# An antibody Fv against the strands of a DUF1579 protein

An exposed phenylalanine, set among glutamate-rich strands, marks this site on a DUF1579 domain-containing protein from Hyphomicrobiales. The binder is an antibody Fv. All structures and binding changes here are a model's predictions, not observations.

Target: MDLYGWLVGSWEMQTVRHLDDGTTEESTGEIHFGWVLEGRAIQDIWIRPKRPAPSTMYGTTLRIFDPGIGGWHIIWSDPLNQDYSRQIGRAEGKDIVQVGEDSRGLKARWRFTEITADSFHWIGEERPSDSDPWQITYEHFARRTGP

Starting Fv: VH: EVQLVESGGGLIQPGGSLRLSCVVSGFTVSNYYISWIRQAPGKGLEWVSVIGYEDKTNYADSVKGRFTISRDSSQNTLYLQMNSLRAEDTAVYYCARLLILSHAWGQGTLVTVSS VL: DIQMTQSPSPLSASVGDRVTITCQASQDIEISLNWYQQKPGKAPKLLIHDASTLAAGVPSRFSGSGSGTDFTFTISSLQPEDIATYYCQQNYRSPYTFGGGTKVEIK

The predicted pose of the binder on its target:
């Protein structure tokens, strides 16, 4: 199942961070995806802001298909912020939805939406419990820059 | 190609109302952050308003309570409703997608507020 | 709101000169600072984002530096086509405010 293979290559992104007081921050970023483990997994590098500026986020995601659950294990690590999480990724219509918990124990939902060959809109949301509404934390507007 | 085209500017008396339109092409208006930026004659750029995710809006203090930003996805159009206009609102009004990697500005529409 | 203060305004220089414009934020904005060029009758054009990163297609004679509250925009060798007004803008915290502008003229 090749849910994420379209991502392979290099991307630039614009990030919108949503703050608790209802204001926003913007930054740029880079994302680079490649196949690893002889095609058994896809791995990325996410960098914010876009180099050569000093990074405030520099992380990696490993995505591995598990036929036993019919989904992908998602393992995020950002050692600059000590931010680690695990999620399960599945298709949802034309979108990809990744659900799990962040390192603080909040429920997290990360979505790839508006997907084309050369662009996507990534949305990150969180909530304290399943009964709470989702609250947006980040968006990424990405455009492909290379194969 | 991404394009933004403003219209609806003109001469209006103080206290009047005017609605600006910004027709966009090359992207879906509801999927992006889009701002109104204005520039008084001979003056600098002033950010006015933005609409973003789930139609969340924000306004400069100078226009808060008088101006309303909105959009209509079916017409791919952004609006700025301007009420209680003042002389200091006289400016060229730009709509802009201010995403750093995908910047785009319209050519502007002039609003003149005078007796 | 975050106030952005530019200097000088205006600025006169000769072709080939190094031109420096500064921008000061009223609070720490890290590197969230953009520079725009605006020619008469035209919409602004983004030159630099994240304080120092050139936008696509922008000539290398343009550069930016700084972090925190103090930022510098430089044209290493002024060309005739660089006659314009230059604006800084912060995108650290909405509303994303602009500096007052610096008009660059050939003397």
């Amino acid at each position: 199942m090749d849910l994420y293979g379209w991502l392979v290559g290099s991307w630039e992104m614009q990030t919108v961070r949503h703050l608790d007081d209802g204001t926003t921050e913007e930054s740029t970023g880079e994302i680079h995806f490649g196949w690893v483990l002889e095609g058994r997994a896809i791995q990325d590098i996410w960098i914010r802001p876009k180099r050569p500026a000093p990074s405030t986020m520099y992380g990696t995601t490993l995505r591995i298909f598990d036929p036993g659950i019919g989904g992908w294990h998602i393992i995020w690590s950002d050692p600059l912020n000590q931010d680690y999480s695990r999620q399960i990724g599945r298709a949802e219509g034309k979108d990809i939805v990744q659900v799990g918990e962040d390192s603080r124990g909040l429920k997290a939902r990360w979505r790839f939406t508006e997907i084309t060959a050369d662009s996507f809109h990534w949305i990150g949301e969180e909530r304290p419990s399943d009964s709470d509404p989702w609250q947006i934390t980040y968006e990424h507007f990405a455009r492909r820059t290379g194969p | 190609e991404v394009q933004l085209v403003e219209s609806g500017g003109g001469l209006i008396q103080p206290g009047g109302s005017l609605r600006l339109s910004c027709v966009v092409s090359g992207f879906t208006v509801s999927n992006y952050y889009i701002s109104w930026i204005r520039q008084a004659p001979g003056k600098g750029l002033e950010w006015v308003s933005v609409i973003g995710y789930e139609d969340k809006t924000n306004y400069a203090d100078s226009v808060k309570g008088r101006f309303t930003i909105s959009r209509d996805s079916s017409q791919n159009t952004l609006y700025l409703q301007m009420n209680s206009l003042r002389a200091e609102d006289t400016a060229v009004y730009y709509c802009a997608r201010l995403l750093i990697l995908s910047h785009a500005w319209g050519q502007g529409t002039l609003v003149t507020v005078s007796s | 709101d975050i106030q952005m203060t530019q200097s000088p305004s205006p600025l006169s220089a000769s072709v080939g000169d190094r031109v420096t414009i500064t921008c000061q934020a009223s609070q720490d904005i890290e590197i969230s600072l953009n520079w725009y060029q605006q020619k008469p009758g035209k919409a602004p054009k983004l030159l630099i984002h994240d304080a120092s990163t050139l936008a696509a297609g922008v000539p290398s004679r343009f550069s930016g530096s700084g972090s925190g509250t103090d930022f510098t925009f430089t044209i290493s060798s002024l060309q005739p086509e660089d006659i314009a007004t230059y604006y800084c803008q912060q995108n650290y915290r909405s509303p994303y405010t602009f500096g007052g502008g610096t008009k660059v003229e050939i003397k």

Numbering runs sequentially along each chain. H: and L: mark the heavy and light chains, and unprefixed residues belong to the target. Each mutant is compared with the baseline, the best design so far.

## The CDR3 loops

H:I100V shortens an isoleucine that packs on Gln14 and hydrogen-bonds to it through the backbone. The predicted effect is positive, and this mutant becomes the baseline. Valine keeps the bond but loses the packing, so the backbone probably matters more here than side-chain bulk.

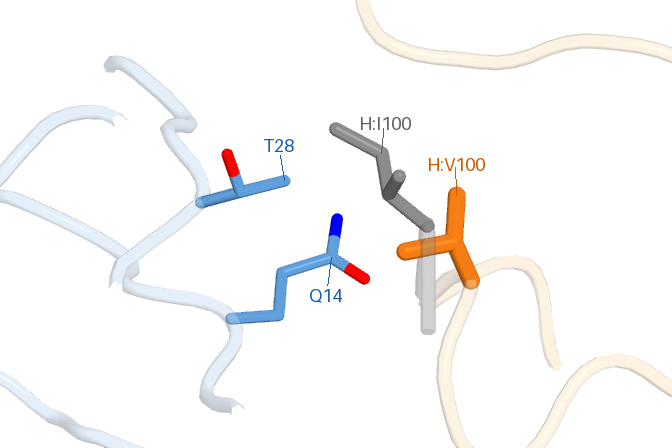
H:I100V beside Gln14 and Thr28, with the old side chain gray, the new one orange and target residues blue. These views use one predicted model apiece and draw its polar contacts as dashes; some don't hold up in repeat predictions, and the text doesn't count them.

L:N91D and L:R93Y come together. L:Asn91 packs on Glu26 and hydrogen-bonds to it, including backbone to backbone, while L:Arg93 lies against Leu19 and Thr23. The mutant is far less likely to bind, by the model, and is dropped. No reliable pose emerges. Adding an acid and removing a positive charge near Glu25 and Glu26 may cause repulsion.

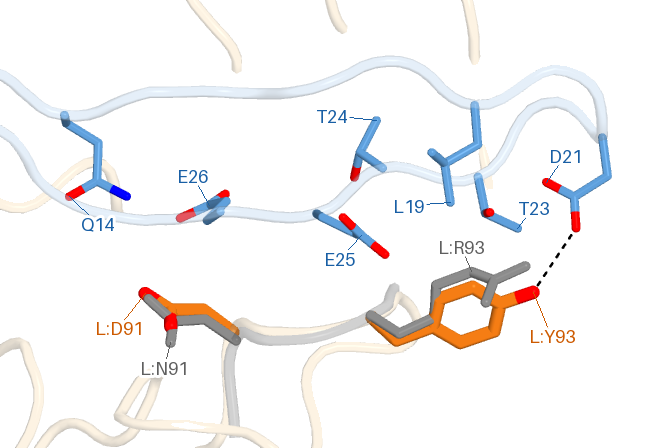
L:N91D and L:R93Y near Leu19, Thr23, Glu25 and Glu26.

H:L101D is paired with L:S32R. The leucine rests on Glu12, Met13 and Gln14, with a backbone bond to Arg143, while the serine only grazes Glu26. Predicted binding is sharply reduced, so the baseline stands. The model cannot place the Fv with confidence. Aspartate beside Glu12 is a plausible cause, though the arginine could also interfere.

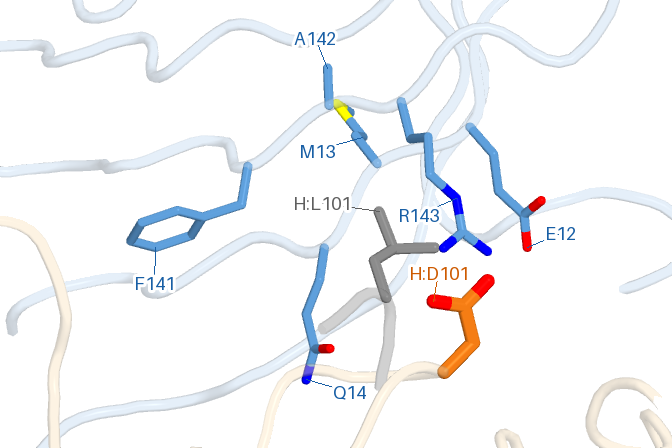
H:L101D laid onto the baseline pose, among Glu12, Met13, Gln14 and Arg143.

## The heavy-chain loops and CDR-L2

H:Y33H replaces a tyrosine that packs on Val16, Glu139 and Phe141 and hydrogen-bonds to His18 and Glu139. The substitution is expected to enhance affinity and is kept. Histidine still meets Val16 and Phe141 and bonds to Glu139, but no longer to His18. Elsewhere, H:Leu101 gains Thr28 and L:Arg93 leaves Leu19. The smaller polar ring may let the loops settle better.

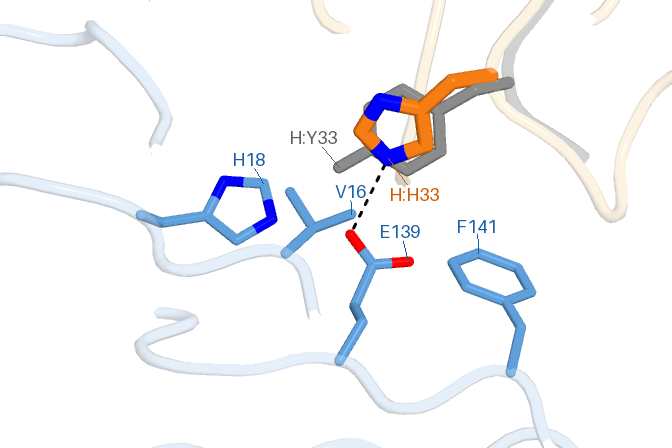
H:Y33H with Val16, His18, Glu139 and Phe141.

H:Y32E and L:D50Y alter a ring lying on Phe141 and an aspartate bonded to Thr28. The predicted effect is negative, and neither is retained. L:Tyr50 packs on Ser27 and Thr28 without the bond, while H:Glu32 gives up Phe141 and sits near the like charge of Glu114. H:Asn31 also loses Glu114, and H:Tyr53 loses Glu125. Either substitution could be responsible.

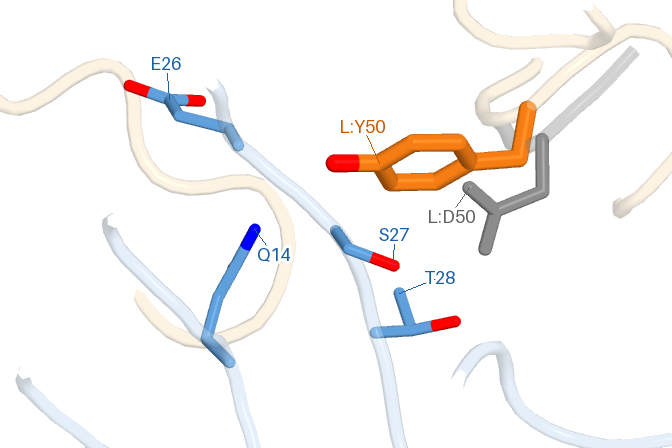
L:D50Y beside Ser27 and Thr28.

H:K56R and H:S102F change residues with no stable hold on the target. Predicted binding is improved, and both enter the baseline. H:Arg56 reaches Ile136, and H:Phe102 spreads over Gln14, Phe141, Ala142 and Arg143. H:Leu101 adds a backbone bond to Gln14 and L:Arg93 regains Leu19, though H:Tyr53 lets go of Glu125. Covering unused surface probably helps, but the two contributions cannot be separated.

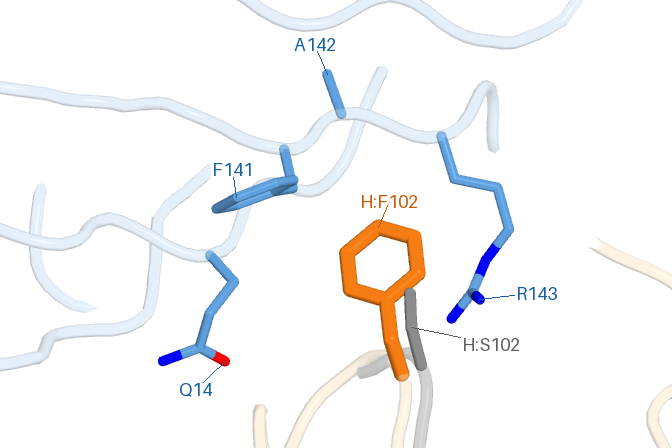
H:S102F with Gln14, Phe141, Ala142 and Arg143.

H:V100I restores isoleucine at the backbone bond to Gln14, alongside L:T53S at a position without steady contact. By the model, this mutant is less likely to bind, and it is set aside. The Gln14 bond persists, L:Ser53 finds no partner, and H:Tyr53 regains Glu125. These contacts do not explain the decline, but it agrees with the earlier preference for valine.

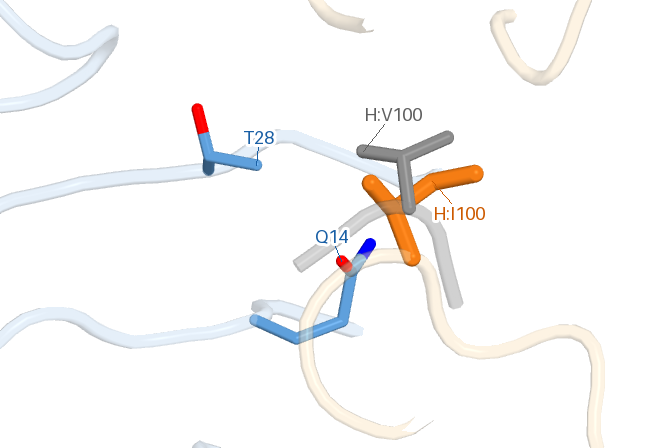
H:V100I near Gln14 and Thr28.

H:Y32W enlarges the ring on Phe141, while H:N58S changes a residue with no lasting target contact. The pair is expected to enhance affinity and is carried forward. Tryptophan stays on Phe141, serine makes no steady contact, and H:Leu99 now also reaches Glu26. A broader aromatic face is a reasonable explanation, although it is not tested alone.

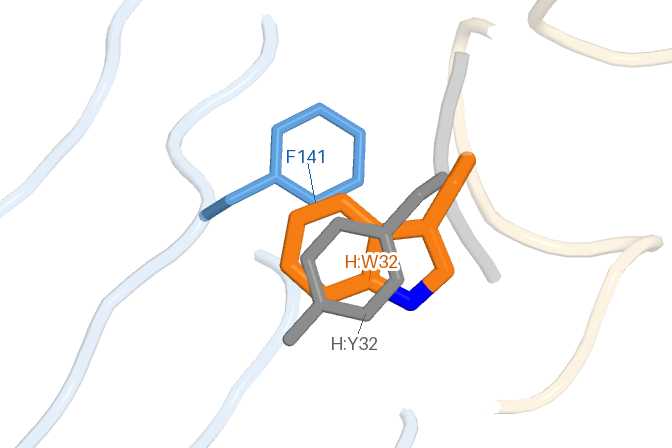
H:Y32W against Phe141.

H:Y53F removes the hydroxyl from a tyrosine that bonds to Arg111 and packs on Ile123, Ile136 and Glu139. Predicted binding is essentially unchanged, and tyrosine stays. Phenylalanine preserves the packing without the bond, suggesting that the ring does most of the work.

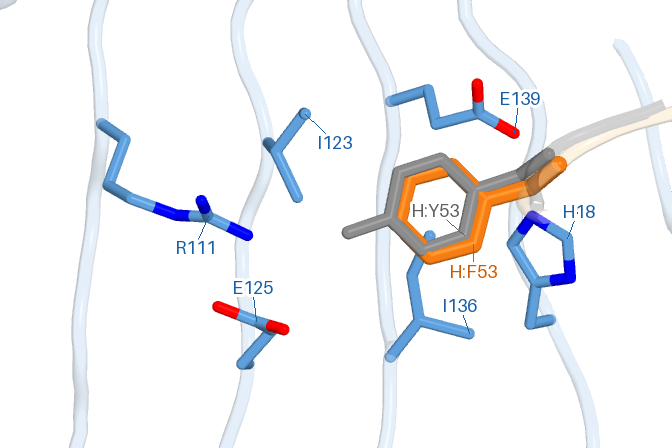
H:Y53F among Arg111, Ile123, Glu125, Ile136 and Glu139.

H:L98I rebranches a leucine that just brushes Glu26. The predicted effect is neutral, leaving the baseline in place. Isoleucine makes equally little contact, and the bond from H:Tyr53 to Glu125 returns with no evident benefit. Similar size and hydrophobicity probably make the exchange tolerable.

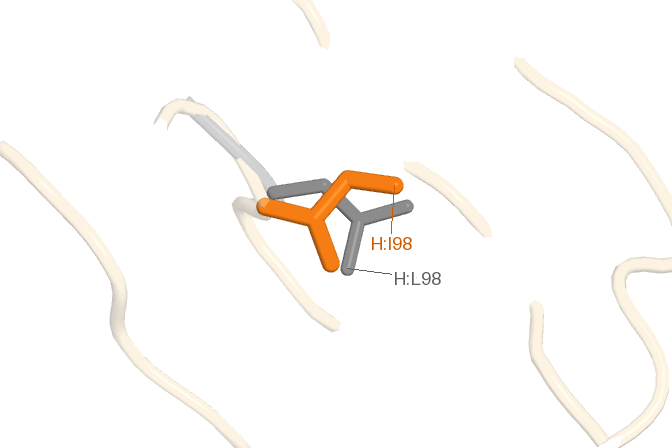
H:L98I, with no target residue close enough to be drawn.

## CDR-L3 along the strand

L:Y92K replaces a tyrosine that skims Thr24, Glu25 and Glu26. The mutant is about as likely to bind, by the model, and is not adopted. Lysine forms a salt bridge with Glu25, but an exposed ion pair may gain little over the same charges surrounded by water.

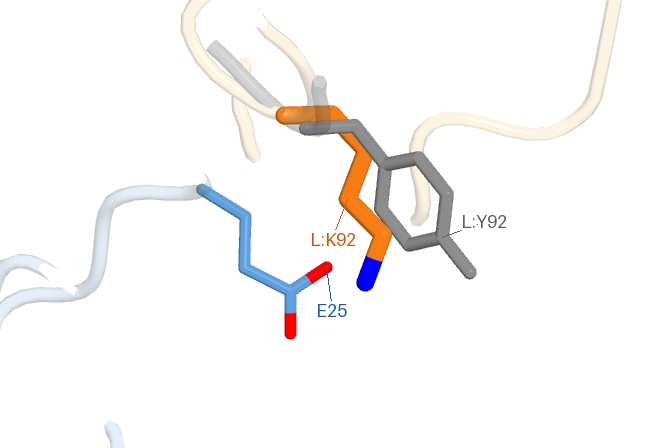
L:Y92K beside Glu25.

L:S94H changes a serine that fits against Thr24, with hydrogen bonds involving both backbone and side chain. Predicted binding is reduced, so serine remains. Histidine hardly meets Thr24. The backbone bond between L:Asn91 and Glu26 gives way to a different hydrogen bond, L:Arg93 leaves Thr23, and L:Tyr96 loses the Thr24 backbone. The larger ring seems to disturb the loop's pairing with the strand.

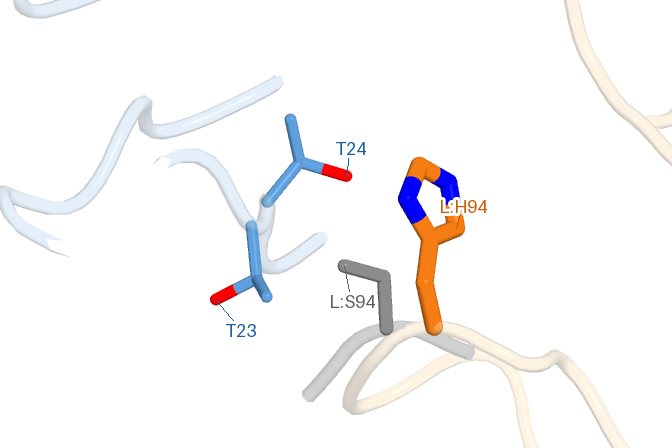
L:S94H next to Thr23 and Thr24.

## Within CDR-H3

H:L98H puts a polar ring in place of the leucine at the fringe of Glu26. It is expected to reduce affinity greatly and is discarded. No dependable pose results. Since isoleucine is tolerated, this position may support the loop through aliphatic packing within the Fv.

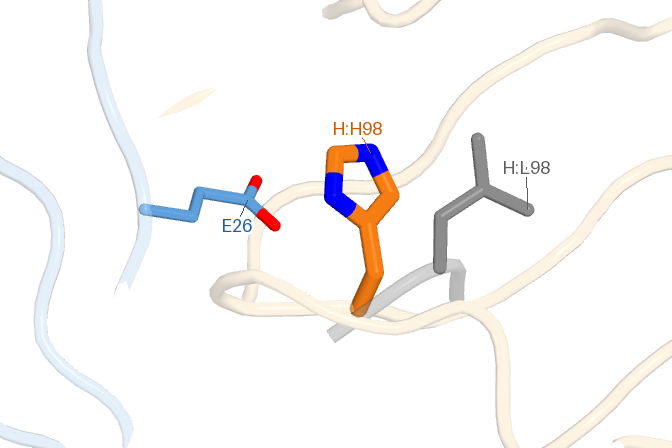
H:L98H laid onto the baseline pose near Glu26.

H:L101P alters the leucine that packs on Glu12, Met13 and Thr28 and makes backbone bonds to Gln14 and Arg143. The predicted effect is strongly negative, and leucine is retained. Proline keeps Glu12, Met13 and Arg143 but loses Thr28 and the Gln14 bond. H:Phe102 also leaves Gln14, and H:Glu54 comes near the like charge of Glu125. Proline's constrained backbone and missing amide hydrogen probably spoil the fit.

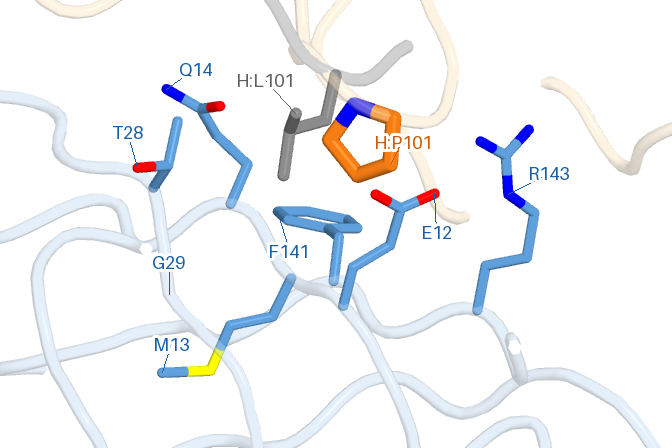
H:L101P with Glu12, Met13, Gln14, Thr28 and Arg143.

H:L101F and H:F102L exchange that leucine with the neighboring ring, which covers Gln14, Phe141, Ala142 and Arg143. By the model, the mutant is much less likely to bind, and the baseline holds. H:Phe101 reaches Lys50 but loses the Gln14 bond, while H:Leu102 covers only Phe141 and Arg143. Packing by H:Asn31, H:Tyr53 and H:Leu99 also thins. The composition is the same, so the shape at each position appears to matter.

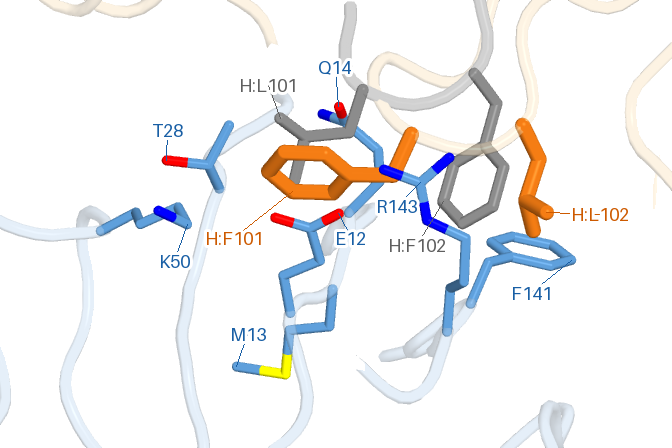
H:L101F and H:F102L near Gln14, Lys50, Phe141 and Arg143.

H:L99I and L:R93S change a leucine touching Gln14, Glu26 and Phe141 and the arginine on Leu19 and Thr23. Predicted binding is greatly reduced, and both are dropped. Isoleucine loses Glu26, and serine merely brushes Thr24 and Glu25. The backbone bonds from H:Val100 and H:Leu101 to Gln14 disappear. Branching close to the backbone may distort CDR-H3, though losing the arginine could also contribute.

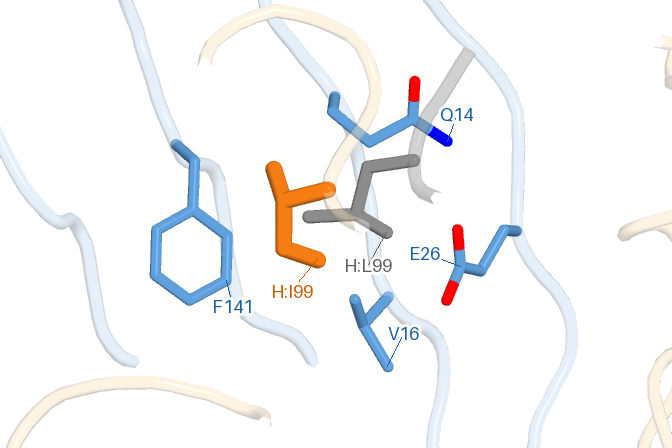
H:L99I among Gln14, Val16, Glu26 and Phe141.

## What the target asks of a binder

The best design carries H:Y32W, H:Y33H, H:K56R, H:N58S, H:I100V and H:S102F. It has a confidently modelled interface and is predicted to be far more likely to bind than the starting Fv.

Final Fv: VH: EVQLVESGGGLIQPGGSLRLSCVVSGFTVSNWHISWIRQAPGKGLEWVSVIGYEDRTSYADSVKGRFTISRDSSQNTLYLQMNSLRAEDTAVYYCARLLVLFHAWGQGTLVTVSS VL: DIQMTQSPSPLSASVGDRVTITCQASQDIEISLNWYQQKPGKAPKLLIHDASTLAAGVPSRFSGSGSGTDFTFTISSLQPEDIATYYCQQNYRSPYTFGGGTKVEIK

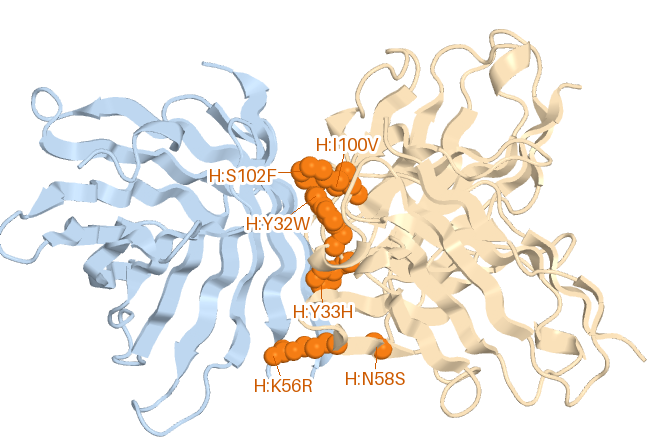
The final complex, with the target pale blue, the binder pale orange and side chains that differ from the start as orange spheres.

The predictions favor surrounding Phe141 with rings at H:32, H:33 and H:102, with histidine at H:33 also bonding to Glu139. Tryptophan at H:32 and phenylalanine at H:102 each have support only as part of a pair. At H:53, either tyrosine or phenylalanine can cover Ile123 and Ile136.

CDR-H3 does best with leucine or isoleucine at H:98, leucine at H:99 and H:101, and compact valine at H:100, an arrangement that keeps the backbone bonds to Gln14 and Arg143. In the light chain, the model favors small, polar L:Ser94 on Thr24, within a loop where L:Asn91 holds Glu26, L:Arg93 covers Leu19 and Thr23, and L:Tyr96 bonds to Thr24.

The predictions argue against histidine at H:98 or L:94 and proline at H:101. They also caution against new acids near the target's glutamates, although these appear only in paired substitutions. An added salt bridge to Glu25 brings no clear predicted gain.